Side-chain swaps in a minibinder against a clostridial MBL fold metallo-hydrolase

The target is an MBL fold metallo-hydrolase from Clostridia.

Target sequence: MEQKSYAVLVSNAGVFVFHKGVKILLDGLYKDLGRNFTDLPAWAWELMKKGKGELANVAYLLFSHSHYDHYYSPYFMDYMTANQVKGICFPPIDDTMGLATAEAGFADKIIKFDKNNEALLEQGIKLKMFTTRHVDKKYYDVPNQCFRLDLDGVRLAFLSDVDYYEEDFAKEIDFTADIAFVTPIFYNHPKGRKILRDIIKAKEIIIYHLPSPEDDRFMYFKMAQRDAEKYAQEGEKVLIWNQSGQNISF

Starting binder, the first reference: GESEEEKFADKSVEAFFKLLHSKNSKEYEKVVKENKELLSLFYSDEDLEDLLEYYKEGGDKGELNFFF

The predicted pose of the binder on its target:
Amino acid sequence: MEQKSYAVLVSNAGVFVFHKGVKILLDGLYKDLGRNFTDLPAWAWELMKKGKGELANVAYLLFSHSHYDHYYSPYFMDYMTANQVKGICFPPIDDTMGLATAEAGFADKIIKFDKNNEALLEQGIKLKMFTTRHVDKKYYDVPNQCFRLDLDGVRLAFLSDVDYYEEDFAKEIDFTADIAFVTPIFYNHPKGRKILRDIIKAKEIIIYHLPSPEDDRFMYFKMAQRDAEKYAQEGEKVLIWNQSGQNISF
Amino acid sequence: GESEEEKFADKSVEAFFKLLHSKNSKEYEKVVKENKELLSLFYSDEDLEDLLEYYKEGGDKGELNFFF
Repeated sequence: MEQKSYAVLVSNAGVFVFHKGVKILLDGLYKDLGRNFTDLPAWAWELMKKGKGELANVAYLLFSHSHYDHYYSPYFMDYMTANQVKGICFPPIDDTMGLATAEAGFADKIIKFDKNNEALLEQGIKLKMFTTRHVDKKYYDVPNQCFRLDLDGVRLAFLSDVDYYEEDFAKEIDFTADIAFVTPIFYNHPKGRKILRDIIKAKEIIIYHLPSPEDDRFMYFKMAQRDAEKYAQEGEKVLIWNQSGQNISF
Repeated sequence: GESEEEKFADKSVEAFFKLLHSKNSKEYEKVVKENKELLSLFYSDEDLEDLLEYYKEGGDKGELNFFF
């Protein structure tokens, strides 16, 4: 009997995806130096850096952008020392010293995208990338890579810290998905909800990139709860992921 | 075009990030005073009072390092 595919929250925007023996980790090697969000759990990192446990030896590492709460170069380098990784999608170009060093050392593992921003991974997994600006005009010069995984026809979209910039989303011909992972700010804004409904067409929405319920300093979790209750439409399922281990099988 | 709801929300998000980028409680209170209606999309009055304590404890001590 074939094992079900699943996606599980590591923490913050870090998501682990399993499909037919293939392990994928999105934004999962990070350290929140600003303490605004949830860190990578220490117990998980201790195992990962030794090449042990469920999050060890992921086949593909995907990073949306270079902010430290999504990509932390020292953790990436330590992980690569003890783990067998087949493909990497590094954060988009910026001026961080750690990123340049990491790319130089692992050029042979960089995932190659075709002219449609698609790559074929193991077991028929299709990966699509769509890049536009980070939310908050202070960060408009930070590109954010959105990822879509197609797992035997089940499509998961991971938007990370993307801006709800309709102009760029409207150019993307096919970024439809069944399940979409979005930040609380993206869901709060009517343009974000419009993108989810009219362009991505996701009926299951997972609000992630949240601090723990015990330390919701900026009230992102509280905001997400109110917004889910207020804005969810009939036929939509809105879930809030703020604890490591929350998951969905499909 | 943009709807009136979308235009208001754009301004509200700008006020929201301005608030979160406040360096201390004095700056925080100024942003609240100037943007009360816009901030109501994110925060109740009680929320704004509770969050002010965070800026007194962290911001006034120079301990904040906010980013999203």

Every structure and every effect on binding described here comes from a computational prediction, not from a measurement.

1. Is the binder predicted to bind better or worse with Asp10 to Asn, Tyr43 to Leu and Phe66 to Trp together? Result: worse, so the reference stays. In helix 1, Asn10 keeps one hydrogen bond to target His189 but loses the backbone one and the salt bridge to target Lys191. In the loops, Leu43 cannot make tyrosine's hydrogen bond to the target's Phe218 backbone, and Trp66 trades target Asn36 for Phe37 and Tyr220. No single swap can be blamed.

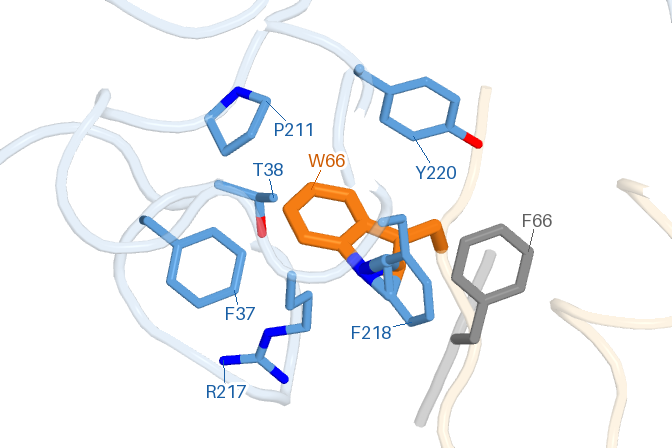
Phe66 to Trp, with the old binder overlaid on the new pose, the old side chain gray, the new one orange, and target residues including Phe37, Phe218 and Tyr220 blue. Only one of the repeated predictions is pictured each time, with dashes for its possible hydrogen bonds; the text counts only contacts that most of the models share.

2. Does Ala9 to Met, in helix 1, weaken or strengthen predicted binding? Result: it weakens binding and is dropped. Alanine rests against target His189 and Pro190. Methionine also reaches target Asn188, but binder Glu6 loses its contact with target Pro190 and its salt bridge to Lys194. The larger side chain probably unsettles this stretch of helix.

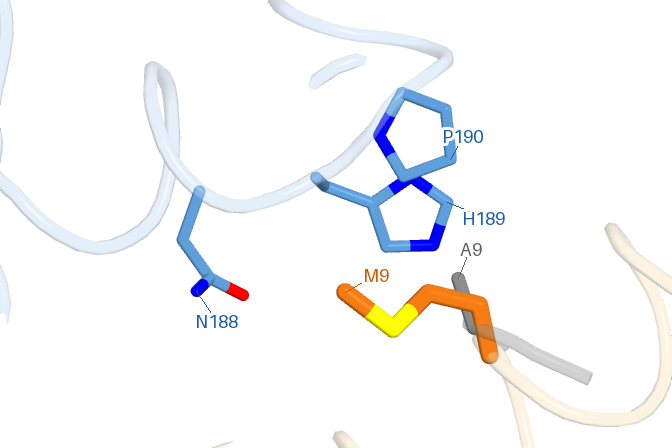
Ala9 to Met beside target Asn188, His189 and Pro190.

3. What is the computed binding outcome of Phe67 to Val, in the binder's tail? Result: no meaningful shift, and the reference stays. Phenylalanine only grazes target Asn36, Phe37, Asp69 and Tyr139, and valine grazes the first two, so there seems to be little to lose.

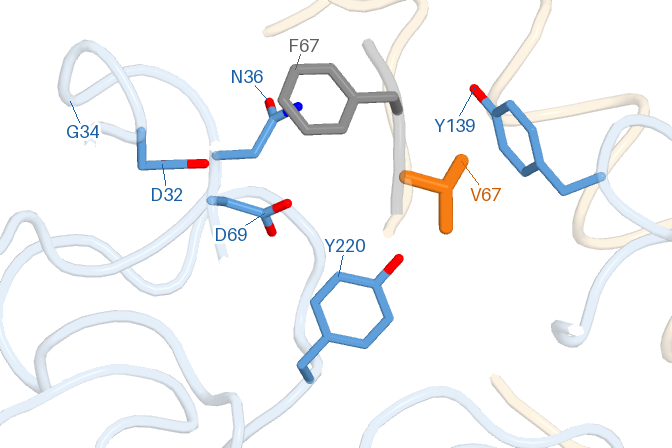
Phe67 to Val, with target residues including Asn36, Asp69 and Tyr139.

4. With Glu6 to Asp in helix 1, would the modelled complex be more or less stable? Result: less stable, so Glu6 stays. Glutamate lies against target Pro190 and Lys191 and pairs with Lys194, despite the like charge of target Glu166 nearby. Aspartate merely brushes target His189 and Pro190. The charge is the same, which suggests that reach matters.

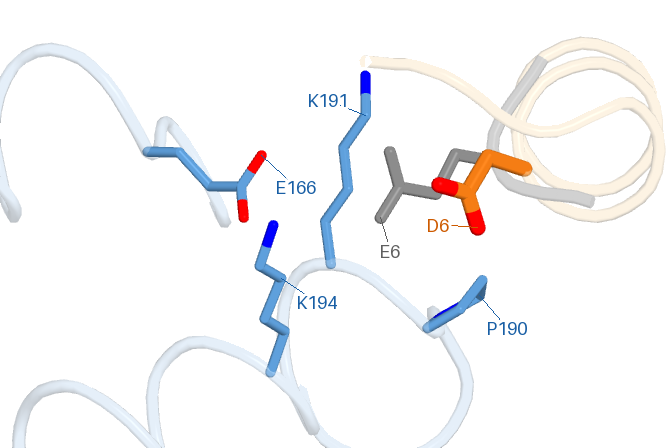
Glu6 to Asp near target Glu166, Pro190, Lys191 and Lys194.

5. Does Asp50 to Lys, in helix 3, leave predicted binding better or worse than the reference? Result: better, and this design becomes the reference. Aspartate hardly reaches target Met219, whereas lysine settles against it, although binder Phe66 loses contact with target Phe218. Lysine's long hydrocarbon stem plausibly suits methionine better than a short carboxylate does.

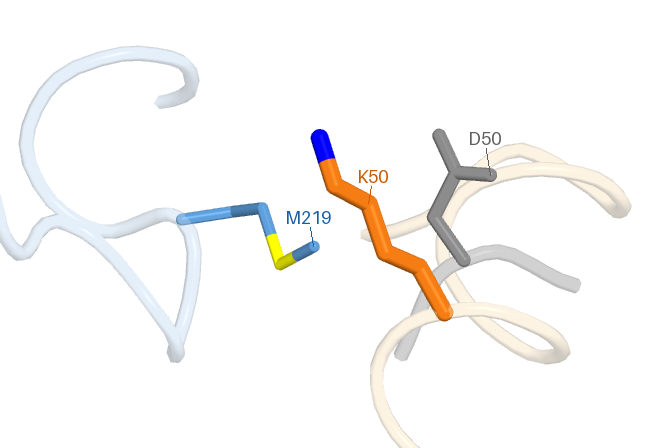
Asp50 to Lys beside target Met219.

6. Is Asp10 to Pro expected to weaken or strengthen binding? Result: it weakens binding greatly and is dropped. Aspartate hydrogen-bonds to target His189 and pairs with Lys191, while the proline design has no reliable bound arrangement. Proline lacks both the charge and a backbone amide hydrogen, so it may disrupt helix 1 as well as these bonds.

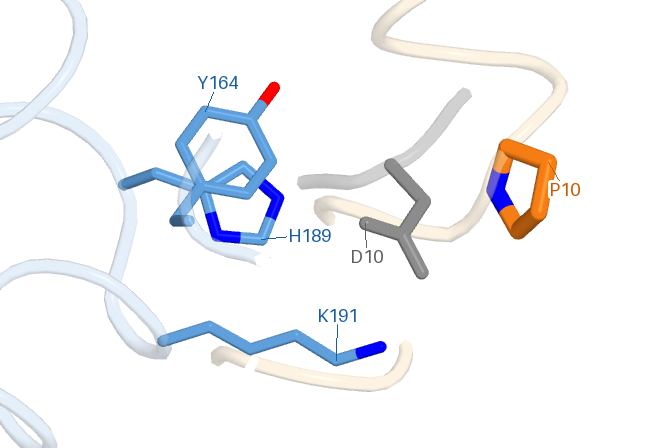
Asp10 to Pro, with target Tyr164, His189 and Lys191.

7. What happens to computed binding with Gly58 to Tyr, in helix 3? Result: an improvement, giving a new reference. Glycine has no consistent partner, and tyrosine lightly touches target Arg35. Elsewhere, binder Val13 and Phe66 pick up target Ile185 and Phe218, respectively, while binder Leu20 and Lys50 let go of target Tyr220 and Met219. Replacing a flexible glycine may help by steadying the helix.

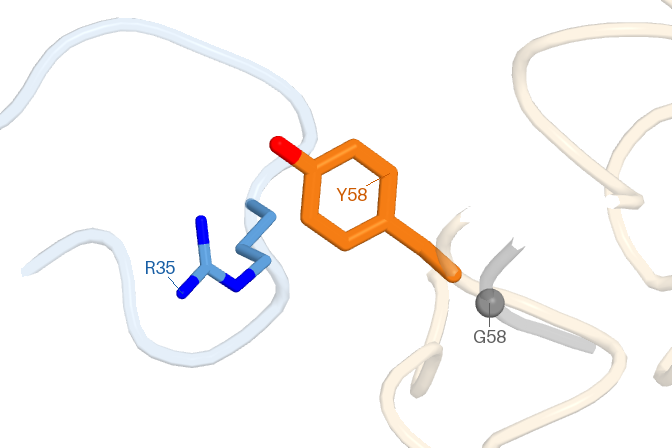
Gly58 to Tyr near target Arg35.

8. If Glu14 to Arg goes into helix 1, is the predicted complex more or less stable? Result: about equally stable, so Glu14 stays. The salt bridge to target Lys137 disappears, and arginine only skims target Asp136. Binder Phe17 and His21 gain contacts with target Tyr139, which may compensate.

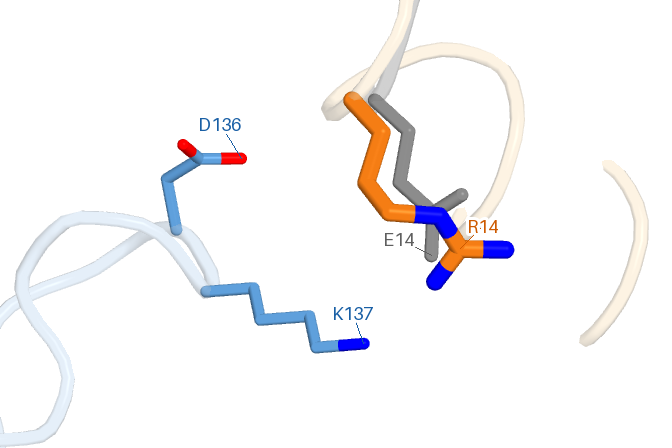
Glu14 to Arg near target Asp136 and Lys137.

9. Is modelled binding better or worse after Phe17 to His, in helix 1? Result: far worse, and the swap is dropped. Phenylalanine covers target Val135, Asp136 and Ile185, but histidine keeps only Asp136. Binder Val13, Phe67 and Phe68 also lose contacts. The smaller, polar ring appears poorly matched to the target's valine and isoleucine.

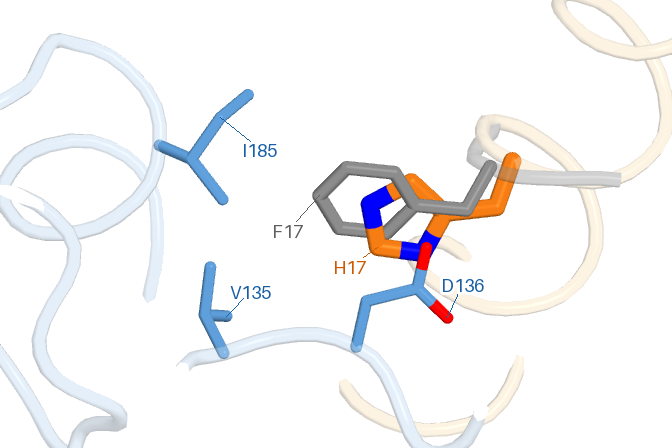
Phe17 to His, with target Val135, Asp136 and Ile185.

10. Does Tyr58 to Phe weaken or strengthen predicted binding? Result: neither; it holds steady, and Tyr58 stays. Removing the hydroxyl ends the faint contact with target Arg35, so that contact probably does not explain tyrosine's advantage over glycine.

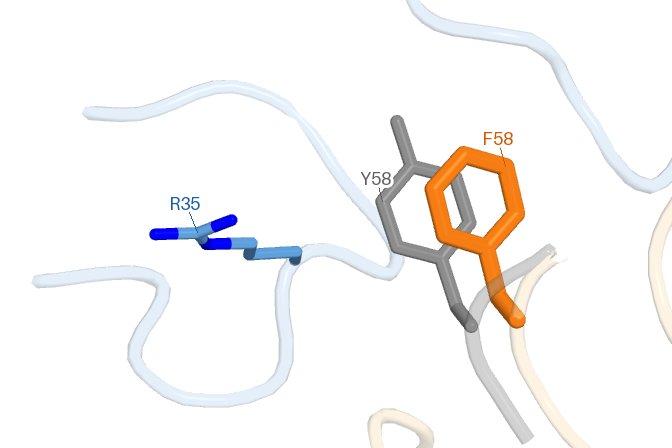
Tyr58 to Phe, with target Arg35.

11. What is the expected binding outcome of Tyr43 to Met, in the loop after helix 2? Result: no meaningful shift, so the reference stays. Methionine still leans on target Met219 but gives up the hydrogen bond to the target's Phe218 backbone. With other contacts both gained and lost, that bond appears dispensable here.

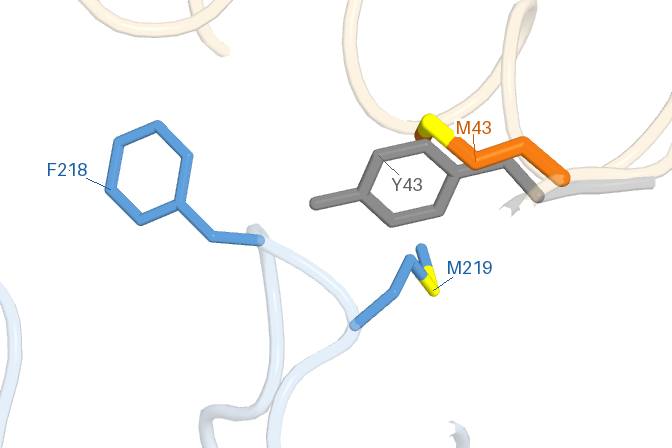
Tyr43 to Met beside target Phe218 and Met219.

12. Would Phe67 to Val, now alongside Lys50 and Tyr58, make the modelled complex more or less stable? Result: more stable, and this design becomes the reference. Both side chains rest against target His67, so the contacts do not explain the gain. The same swap is neutral in design 3, suggesting that its effect may depend on the rest of the binder.

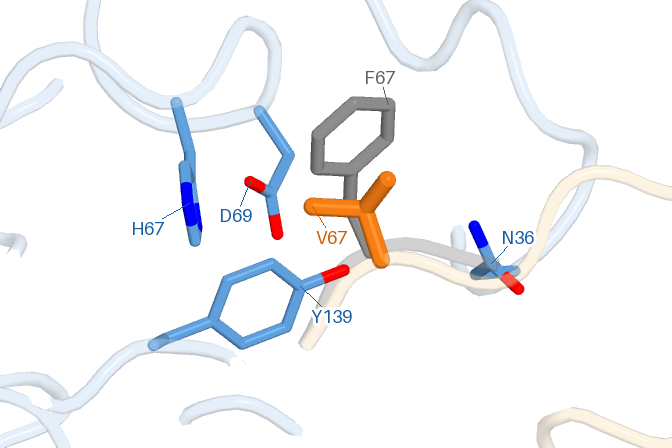
Phe67 to Val, with target Asn36, His67, Asp69 and Tyr139.

13. Does Tyr54 to Val, in helix 3, leave computed binding better or worse? Result: neither; it looks about equal, and the reference stays. Valine keeps target Arg217 and adds Phe218, and binder Leu20 regains target Tyr220. Binder Phe66 and Phe68 lose target Phe218 and Tyr220, respectively, so the changes may cancel.

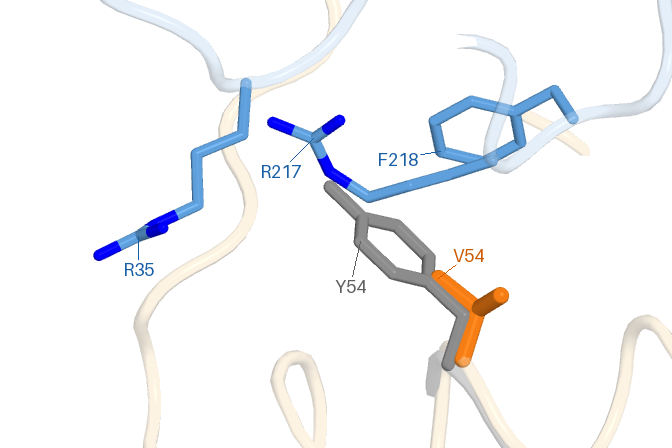
Tyr54 to Val near target Arg35, Arg217 and Phe218.

14. Do Phe16 to Ile, Phe17 to Val and Phe68 to Pro together weaken or strengthen predicted binding? Result: they weaken it greatly, and all are dropped. In the reference, Phe16 and Phe17 in helix 1 and the terminal Phe68 all meet target Ile185, while Phe16 and Phe68 also share target Tyr220. Without them the binder cannot be placed with confidence. Losing three rings probably dismantles a hydrophobic cluster, though their individual shares are unknown.

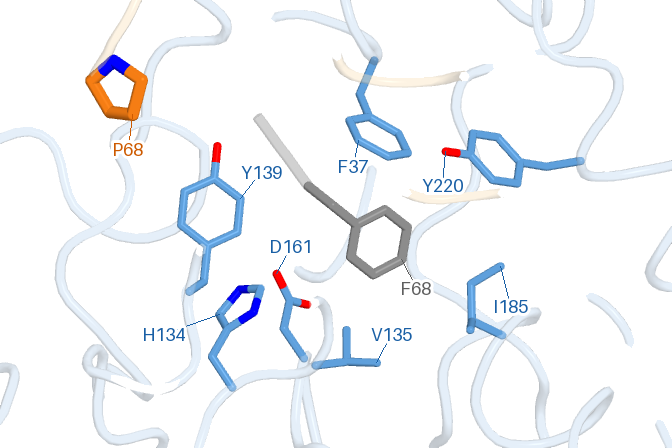
Phe68 to Pro, overlaid on the earlier design's pose, with target residues including Phe37, Val135, Ile185 and Tyr220.

15. What does Ser44 to Asp, in the loop before helix 3, do to modelled binding? Result: no meaningful shift, so Ser44 stays. Serine has no regular partner, whereas aspartate forms a salt bridge with target Lys222. The cost of pulling water away from both charges may offset their attraction.

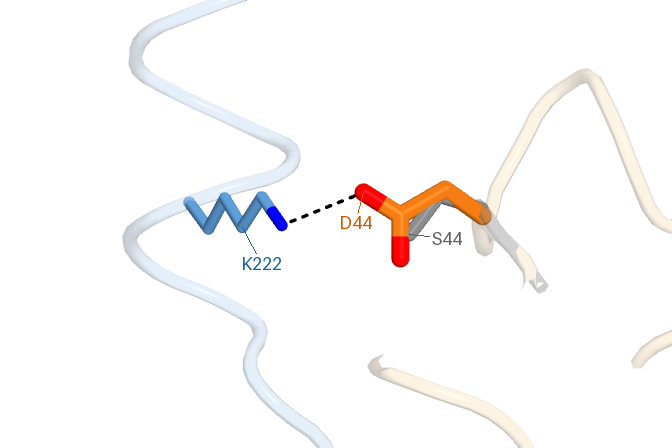
Ser44 to Asp beside target Lys222.

16. With Leu51 to Ile and Tyr54 to Val in helix 3, plus Phe66 to Val in the tail, would the predicted complex be more or less stable? Result: more stable, and all three are kept. Ile51 holds target Phe218 and adds Met219, Val54 holds target Arg217 and adds Phe218, and Val66 retains target Asn36 and Phe218. Among other shifts, binder Leu41 gains a backbone hydrogen bond to target Asn188. Compact, branched side chains may fit well together around target Phe218, but no one swap can be credited, and Val54 alone is neutral in design 13.

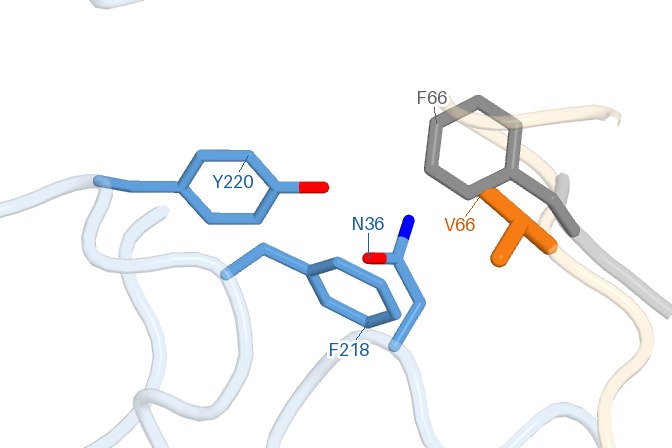
Phe66 to Val, with target Asn36, Phe218 and Tyr220.

Design 16 is the best overall, with a confidently modelled interface and far better predicted binding than the start. It carries Asp50 to Lys, Leu51 to Ile, Tyr54 to Val, Gly58 to Tyr, Phe66 to Val and Phe67 to Val.

Final sequence: GESEEEKFADKSVEAFFKLLHSKNSKEYEKVVKENKELLSLFYSDEDLEKILEVYKEYGDKGELNVVF

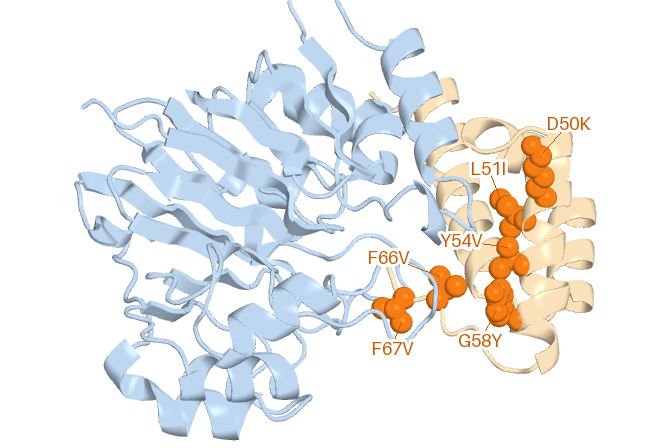
The whole final complex, with the target pale blue, the binder pale orange and side chains that differ from the start as orange spheres.

The predictions favor aromatic rings at binder positions 16, 17 and 68, against the target surface around Val135, Ile185 and Tyr220, although only Phe17 is tested alone. Facing target His189 to Lys191, they favor a long acidic side chain at 6, a small one at 9 and aspartate at 10. Around target Phe218 and Met219, they favor lysine at 50 and the combination of branched hydrophobic residues at 51, 54 and 66. Either tyrosine or phenylalanine serves at 58, and valine is preferred at 67 once Lys50 and Tyr58 are present.

The swaps to avoid are those that shorten Glu6, crowd position 9, put proline at 10 or make the ring at 17 polar. An added salt bridge, such as the one from position 44, does not by itself ensure better predicted binding.